# Mutating a nanobody against a Chitinophaga HTH domain-containing protein

The target is an HTH domain-containing protein from Chitinophaga.

Target sequence: MSREIFHRIQRIDYFIRIKNTGTPAELAEKIGICERSVYLYLNIMKELGAPIKFSNSRQSYYYDEDGSFMMAFHPKCNVTTRL

Starting nanobody, numbered sequentially rather than by an antibody scheme: QVQLQESGGGLVQAGGSLRLSCAASGNIRDIIFSGWYRQAPGKEREFVASINWNGNTNYADSVKGRFTISRDNAKNTVYLQMNSLKPEDTAVYYCAVLVVYRDNPDEASVYWGQGTQVTVSS

In silico complex, binder last:
């Protein structure tokens, strides 16, 4: 039960990194959770430092700097590269 | 609800050591993440170290080899052992825990400690 929340956040991190989350509703469908839980998990990730933004043109969440979320956001060494 | 009690901060000379503690109590079914963050004056809060439910640890590059995160499951307490301290480590240190509640096991929340000052003099 508790491990499932951890794994859901890891899957959300993956979709954000590849810029293929879709809208919150689409991400909820991909993860197999309700949309309310998507917002809950995104807020947890933001509170723990993830620089999450949403792109209307990509229809996806993305990180505002390069990195990954392993229950805490780890920016890459060279942060001058942007998408 | 959930309460965090941080301790162990203070003033220490460069090269010295401190051990921070963060004890969690209250409505806790599980802690699936524990971490330490720090914020120096005029800077953004930054990640320091974390330990997951499975025992995996992660460290910021700036503290690798000097800091060690650990926990005591019996006490719901996470520790940060800080060795070889440098003036650059001076900051307010915050623990963060991701708690799954006993009465709502499908929900989780982040809890933050009050912050403890660590000052490293040269």
């Amino acid at each position: 039960m508790s491990r499932e929340i951890f794994h859901r956040i890891q899957r959300i991190d993956y979709f954000i990194r590849i810029k293929n989350t879709g809208t919150p509703a689409e991400l909820a469908e991909k993860i197999g959770i309700c949309e309310r839980s998507v917002y809950l998990y995104l807020n947890i990730m933001k509170e723990l430092g993830a620089p999450i933004k949403f792109s209307n043109s990509r229809q996806s969440y993305y990180y505002d700097e390069d990195g990954s979320f392993m229950m805490a956001f780890h920016p890459k060494c060279n942060v001058t590269t942007r998408l | 609800q959930v309460q965090l009690q941080e301790s162990g901060g203070g003033l220490v000379q460069a090269g010295g050591s401190l051990r921070l503690s963060c004890a969690a109590s209250g409505n806790i079914r599980d802690i699936i993440f524990s971490g330490w963050y720090r914020q120096a004056p005029g800077k953004e809060r930054e990640f320091v170290a974390s330990i997951n439910w499975n025992g995996n640890t992660n460290y910021a590059d700036s503290v690798k080899g000097r800091f060690t995160i650990s926990r005591d499951n019996a006490k719901n307490t996470v520790y940060l052992q800080m060795n070889s301290l440098k003036p650059e480590d001076t900051a307010v240190y915050y623990c963060a825990v991701l708690v799954v509640y006993r009465d709502n096991p499908d929900e989780a929340s982040v809890y933050w400690g009050q912050g403890t000052q660590v000052t490293v003099s040269s």

All structures and changes in binding described here are computational predictions, and none has been checked by experiment.

## 1. I32V/F33L

The double mutant I32V/F33L ranks about level with the starting nanobody, which remains the working design. Both mutations shrink hydrophobic side chains in CDR1. I32 lies against target S2 and I5, whereas valine reaches only S2. F33 covers target L48, M71 and A72, whereas leucine keeps only M71. Nearby, the binder's W53 gains contact with target S2, while its D30 and V100 stop packing there and its A108 leaves target I5. The interface looks thinner, and the contacts do not explain why this costs so little.

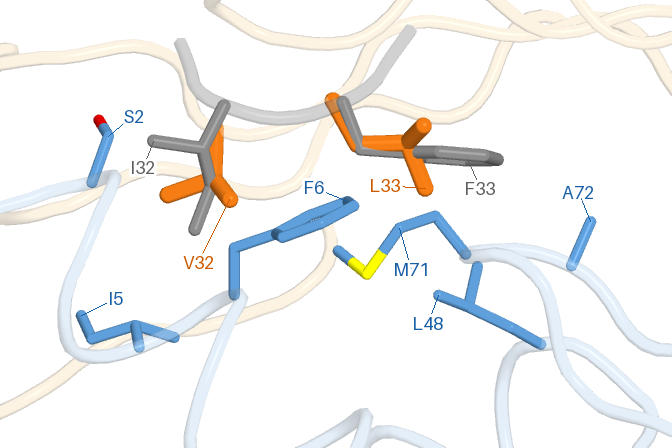
I32V/F33L near target S2, I5, L48 and M71, with old side chains in gray, new ones in orange and target residues in blue. These views use one predicted model apiece and draw its polar contacts as dashes; only those that persist from model to model count as bonds in the text.

## 2. R29K/L98Y

With R29K/L98Y, predicted binding is far weaker, and the mutant is set aside. R29, in CDR1, only grazes target S2, while L98, in CDR3, rests on I44 in a target helix. The mutant yields no reliable binding mode, so its contacts cannot be read. Lysine preserves the charge of a peripheral residue, which makes the bulky, polar-tipped tyrosine the likelier problem, although the pair does not separate the two.

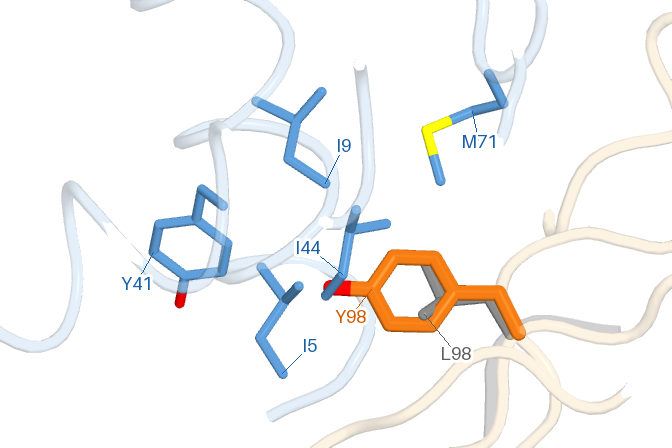
L98Y with target I5, I9, Y41, I44 and M71.

## 3. I32F/V110P

I32F/V110P also ranks far below the working design and is dropped. Before mutation, I32 meets target S2 and I5, and V110 of CDR3 sits against target I44, E47 and L48. Afterward, the nanobody cannot be placed on the target with any certainty. Phenylalanine may crowd the space that isoleucine fills, and proline, which restricts the backbone and lacks an amide hydrogen, may distort the end of CDR3. Either could account for the result.

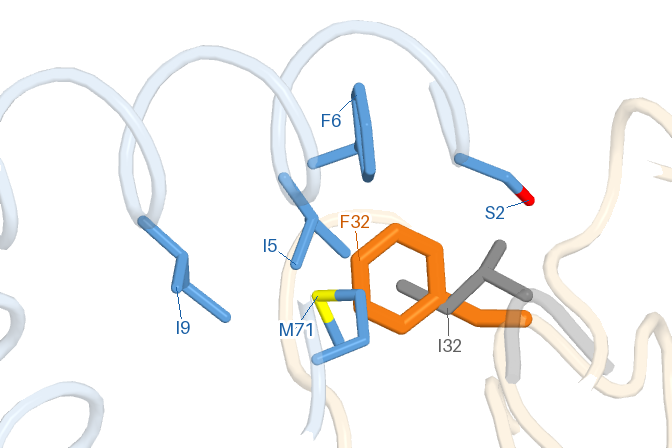
I32F with target S2, I5, F6, I9 and M71.

## 4. D30S/V110A

Predicted affinity decreases for D30S/V110A, so the starting sequence is retained. D30, in CDR1, touches target S2 and forms a hydrogen bond with it, and serine is both shorter and uncharged. Alanine at binder position 110 removes the branches with which valine meets target I44, E47 and L48. No dependable complex emerges, leaving open whether the polar or the hydrophobic loss matters more.

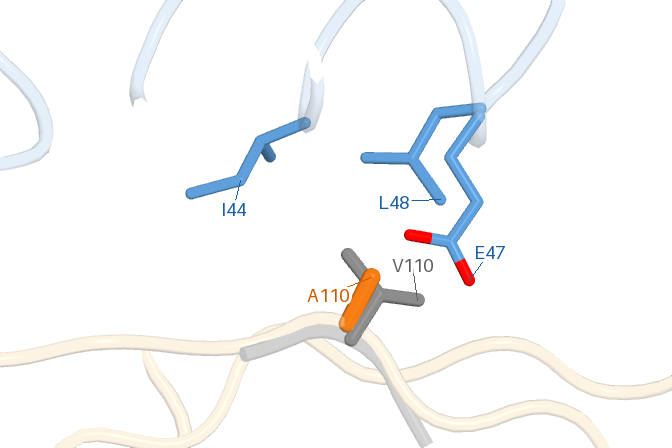
V110A with target I44, E47 and L48.

## 5. Y59M

Y59M leaves predicted binding essentially unchanged and is not adopted. Y59, in CDR2, only brushes target H74, and methionine makes no lasting contact at all. A salt bridge appears elsewhere, between binder E107 and target R36, without a clear benefit. Position 59 seems to lie too far toward the rim for this exchange to matter.

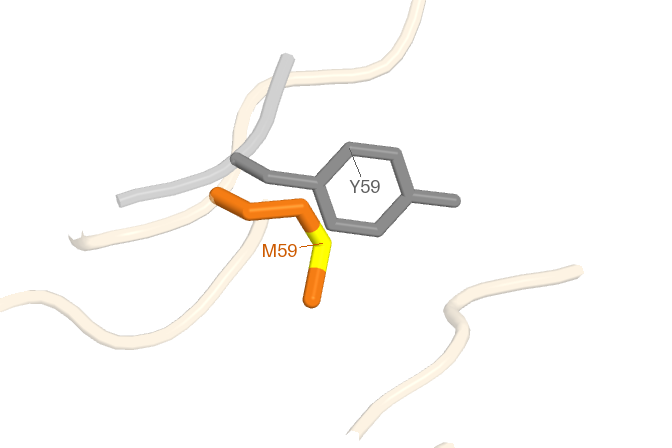
Y59M, with no target residue near enough to be drawn.

## 6. N52W

The N52W mutant ranks better and becomes the working design. Asparagine at this CDR2 position touches target F6, while tryptophan contacts both F6 and F73. Its broad indole ring probably suits these aromatic neighbors better than a small polar amide does, burying more nonpolar surface. The binder's D30 also gains a salt bridge to target R3, while its F33 loses target M71 and its A108 loses target I5. The improvement belongs to this one mutation, though part of it may come through those adjustments.

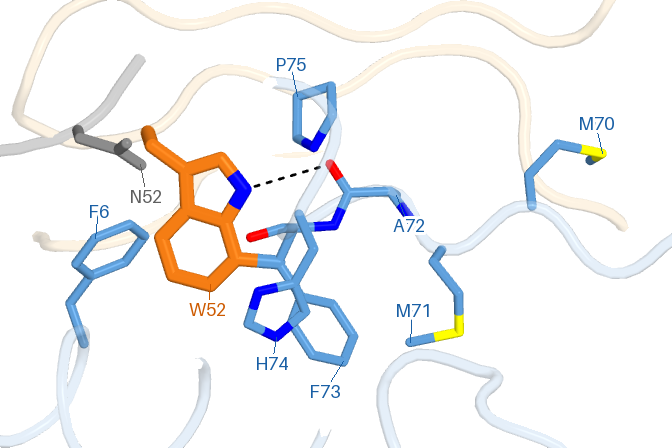
N52W with target F6, M71, A72, F73 and neighboring residues.

## 7. N56T

N56T makes no appreciable difference to predicted affinity, and the working design keeps asparagine. This CDR2 residue skims target P75 and K76, and threonine has no persistent partner on the target. Exchanging one small polar side chain for another at the edge of the site apparently gives up little and adds little.

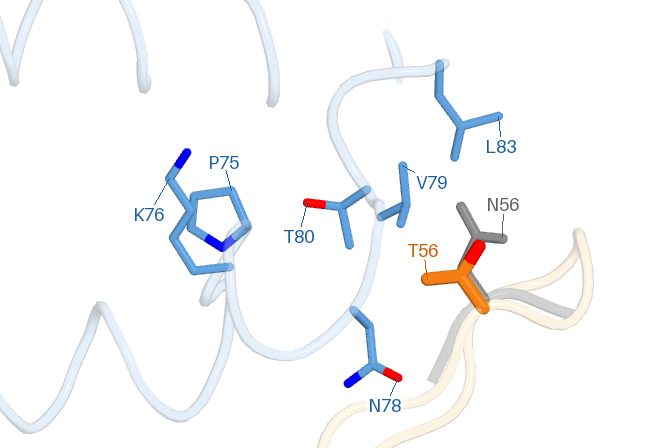
N56T with target P75, K76 and the residues that follow them.

## 8. V110W

For V110W, predicted binding is much weaker, and valine stays. The valine lies against the target helix bearing I44, E47 and L48, but with tryptophan no credible binding mode is found. Because the mutation is made alone, it shows that this position responds badly to a large aromatic group. Together with the mutants containing proline and alanine, it suggests a close fit that a compact, branched side chain fills well.

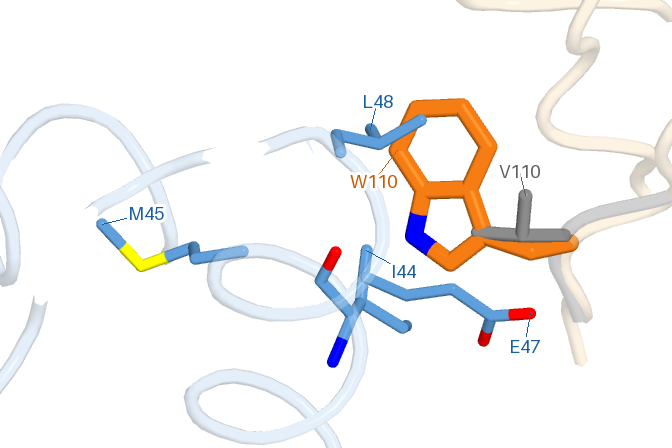
V110W laid onto the working design's pose, beside target I44, M45, E47 and L48.

## 9. F33Y/N54K

Predicted affinity increases with F33Y/N54K, and both mutations enter the working design. In CDR1, tyrosine rests on target L48 just as phenylalanine does by this stage. In CDR2, N54 only glances off target F6 and K76, whereas lysine packs against F6. The methylene chain of lysine can lie along an aromatic ring while its charged tip stays in water. That is the visible change at the interface, but the two mutations arrive together and neither can be credited alone.

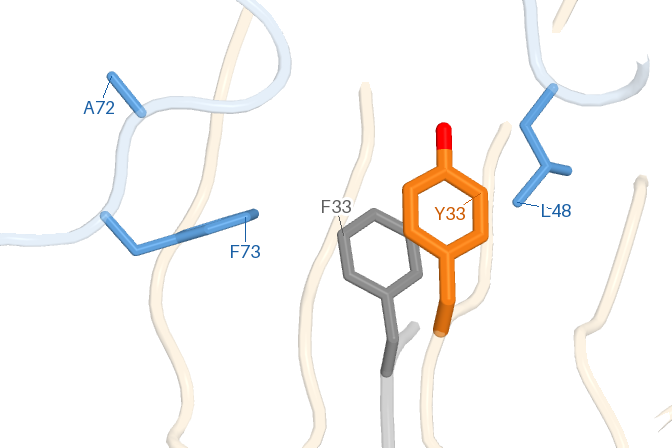
F33Y with target L48, A72 and F73.

## 10. W53Y/P105I

W53Y/P105I ranks above the working design and replaces it. At CDR2 position 53, tyrosine preserves tryptophan's packing on target R3 and F6 and adds a hydrogen bond to the R3 backbone. In CDR3, P105 has only marginal contact with target M1, S2 and I5, while isoleucine settles against I5, L40 and Y41, a hydrophobic patch formed by separate helices.

The nanobody also shifts on the target. Its D103 now lies against target E4 and forms hydrogen bonds to the backbone of E4 and I5. These residues begin a helix, where exposed amide groups generally welcome an aspartate. In exchange, binder D30 leaves target S2 and binder I32 leaves target F6. The gain may come from either new side chain, from the altered seating, or from their combination.

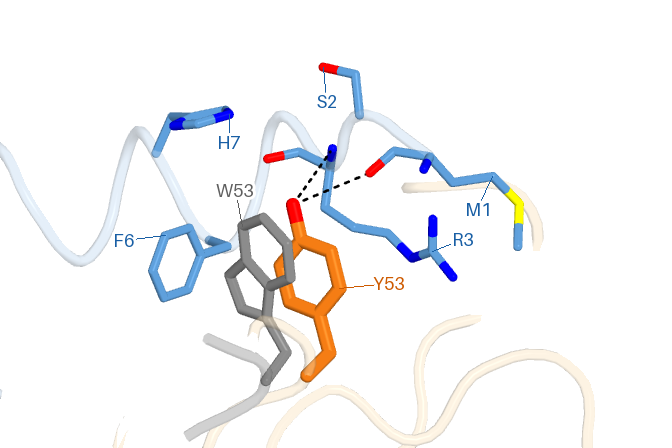
W53Y with target M1, S2, R3, F6 and H7.

## 11. Y33G

Y33G sharply decreases predicted affinity and is discarded. The tyrosine ring covers target L48, whereas glycine leaves that residue and only grazes target M71. Removing the side chain probably opens a cavity and may also loosen CDR1. Since leucine is tolerated here in the first mutant, the need seems to be for hydrophobic bulk, with an aromatic ring being one way to supply it.

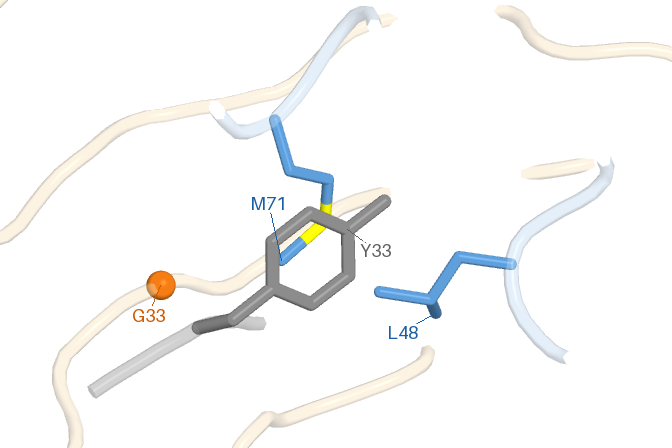
Y33G with target L48 and M71.

## 12. D30E/D103S

The D30E/D103S mutant ranks far worse, so both aspartates remain. D30 packs against target R3 and pairs with its charge, while the longer glutamate instead forms a hydrogen bond to target S2. D103 touches target R3 and E4 and bonds to the backbone of E4 and I5, while serine holds no stable contact. The nanobody moves, its I105 loses target L40, and its D106 loses a salt bridge to target R36. The aspartates plausibly help fix the binder's orientation, although their separate contributions are unresolved.

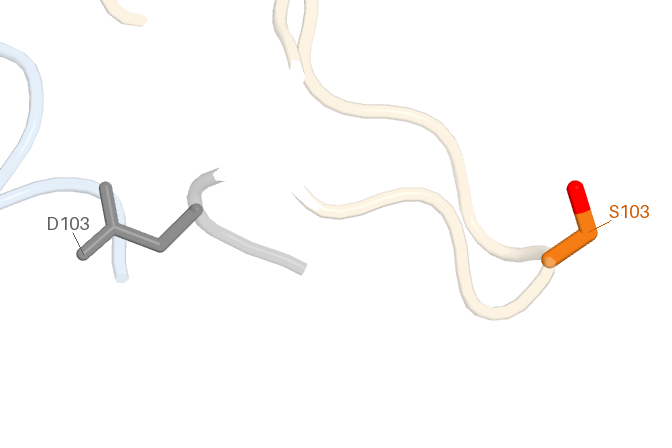
D103S, with the earlier binder laid onto the new pose and no target residue near enough to be drawn.

## 13. Y53D/L98V

Predicted binding is far weaker for Y53D/L98V, and neither mutation is kept. Aspartate at position 53 gives up tyrosine's packing on target R3 and F6 and its backbone hydrogen bond, retaining only faint contact with S2 and R3. It forms no salt bridge despite the nearby arginine. Valine at position 98 still reaches target I44.

The binder shifts so that its D30 and I32 meet target S2, while its D103 releases target E4 and I5. Loss of the aromatic ring is the more evident cause, but the shorter valine may contribute.

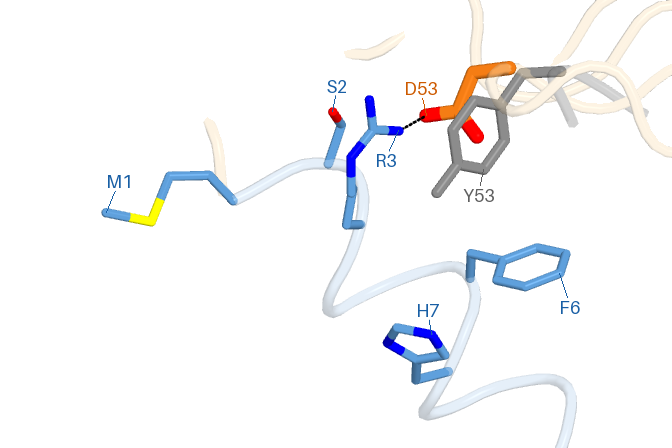
Y53D with target M1, S2, R3, F6 and H7.

## 14. L98W

L98W ranks far worse than the working design, which keeps leucine. Leucine contacts target I44, while tryptophan spreads across I9, Y41, I44, M45 and L48. That wider footprint comes with a displaced binder. Its D30 returns to target S2 and its E107 pairs with target R36, but its D103 loses the packing and backbone hydrogen bonds at the start of the target's first helix. The large ring probably acts as a wedge, adding local contact at the expense of the overall fit. The earlier mutant carrying tyrosine here is consistent with such a size limit.

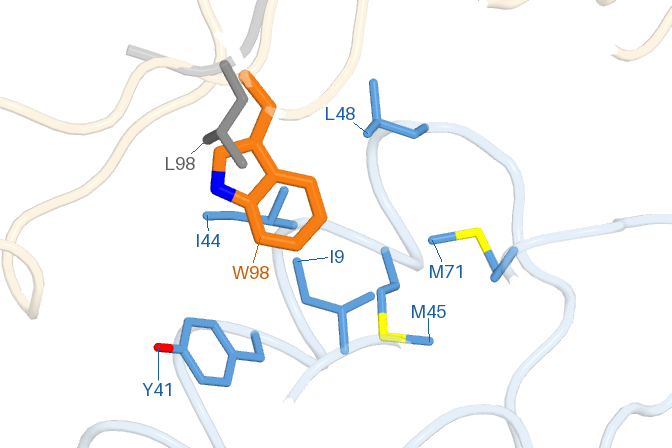
L98W with target I9, Y41, I44, M45, L48 and M71.

## 15. W52I/N104S

With W52I/N104S, predicted affinity decreases steeply, and the pair is rejected. In the current working design, W52 spans target F6 and I9, but isoleucine reaches only F6. N104, in CDR3, lightly touches target I5, and serine makes no sustained contact. The binder again slips, with its D30 meeting target S2, its V110 meeting target I44, and its D103 leaving target E4 and I5. The smaller side chain at position 52 is a plausible cause, though N104 could also help shape the loop that presents D103.

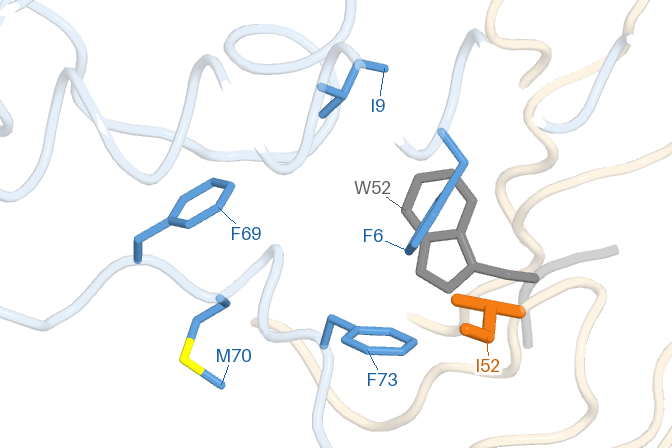
W52I with target F6, I9, F69, M70 and F73.

## 16. Y33F

The reversion Y33F ranks about the same, and the working design retains tyrosine. Either ring rests on target L48, so the hydroxyl appears dispensable. This hints that N54K supplies the benefit of F33Y/N54K, but the intervening mutations and change of pose make that uncertain.

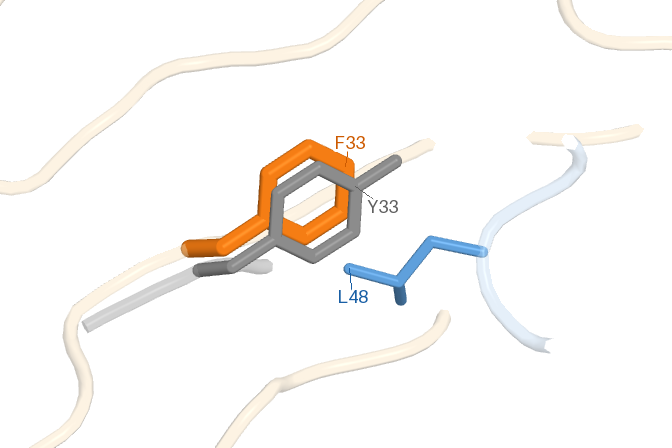
Y33F with target L48.

## 17. W52M

W52M makes predicted binding much weaker and is not carried forward. Methionine contacts target M71 in place of the F6 and I9 that tryptophan covers, and binder I32 also loses target I5. With no second mutation involved, the result shows that hydrophobic character alone is insufficient here. Asparagine, isoleucine and methionine all appear in lower-ranking designs than their tryptophan counterparts, which points to the value of a large, rigid, flat surface.

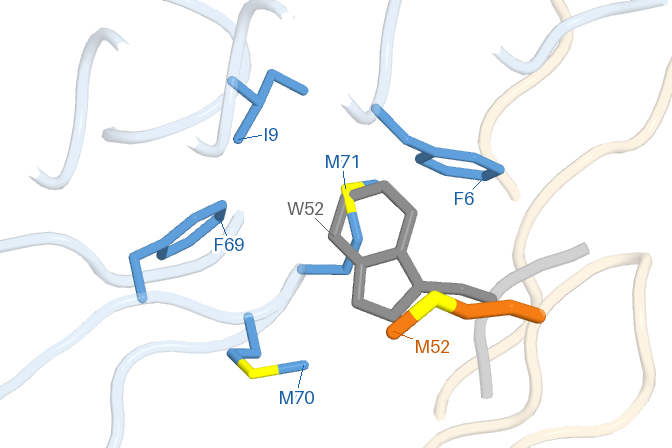
W52M with target F6, I9, F69, M70 and M71.

## 18. N58I/D103W

N58I/D103W ranks far worse and leaves the working design unchanged. In CDR2, isoleucine extends the contact of N58 with target M71 to include A72. In CDR3, tryptophan touches only target M1, forfeiting aspartate's packing on R3 and E4 and its bonds to the backbone of E4 and I5. Binder E44 also comes close to target E65, bringing like charges together. As with serine at position 103, the loss of the backbone hydrogen bonds is a likely explanation, but neither replacement is tested alone.

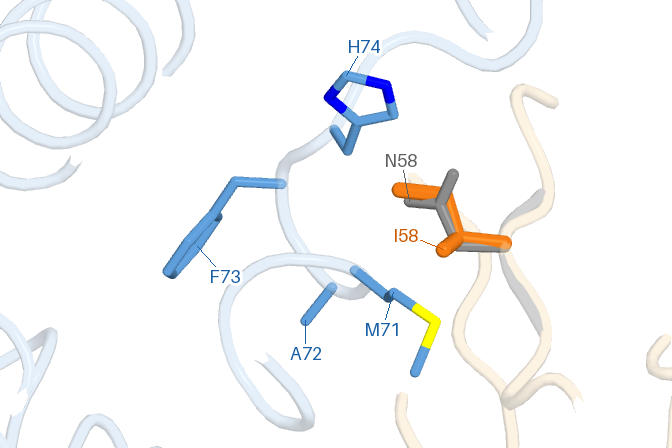
N58I near target M71, A72, F73 and H74, with the earlier binder laid onto the new pose.

## The final design and the target's preferences

The best design overall is the tenth mutant, which carries F33Y/N52W/W53Y/N54K/P105I. It ranks far better than the starting nanobody, and its binding mode is predicted with confidence.

Final sequence: QVQLQESGGGLVQAGGSLRLSCAASGNIRDIIYSGWYRQAPGKEREFVASIWYKGNTNYADSVKGRFTISRDNAKNTVYLQMNSLKPEDTAVYYCAVLVVYRDNIDEASVYWGQGTQVTVSS

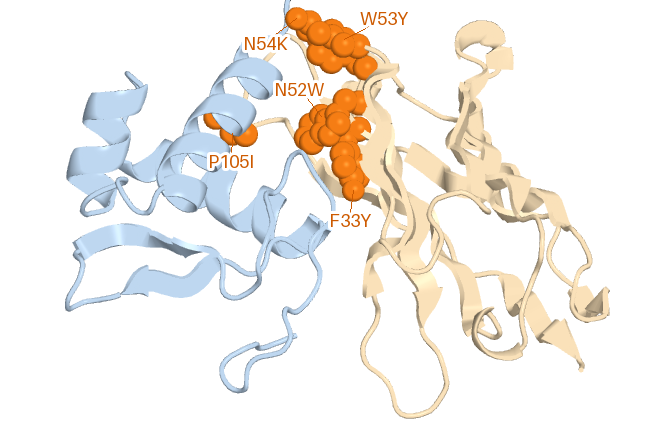
The final complex, with the target in pale blue, the binder in pale orange and side chains that differ from the start as orange spheres.

The predictions favor broad aromatic coverage of the target's first helix. Binder W52 lies over target F6 and I9 and is the best-supported gain. Binder Y53 meets target R3 and F6 and bonds to the R3 backbone, with K54 also lying against F6. Target I5 is surrounded by aliphatic side chains, the binder's I32, V100 and I105, the last of which reaches across to target L40 and Y41.

Along the target helix bearing I44, E47 and L48, the predictions favor closely matched sizes, with leucine at binder position 98, valine at 110, and tyrosine or phenylalanine at 33. The framework supports this side through hydrogen bonds from Y37 to the backbone of target L48 and from W112 to target E47. Binder F47 and N58 contact target A72 and M71, respectively.

The favored polar contacts come from aspartates. Binder D30 pairs with target R3, D106 pairs with target R36, and D103 engages the backbone of target E4 and I5, an interaction lost in several of the poorest-ranking mutants. The rim positions 56 and 59 are indifferent to the substitutions tried.

The predictions argue against tryptophan at binder positions 98 and 110, glycine at 33 and a smaller residue at 52. Less directly, they also discourage removing the ring at 53 or the aspartate at 103. Extra contact at one position appears worthwhile only when the rest of the nanobody stays well seated.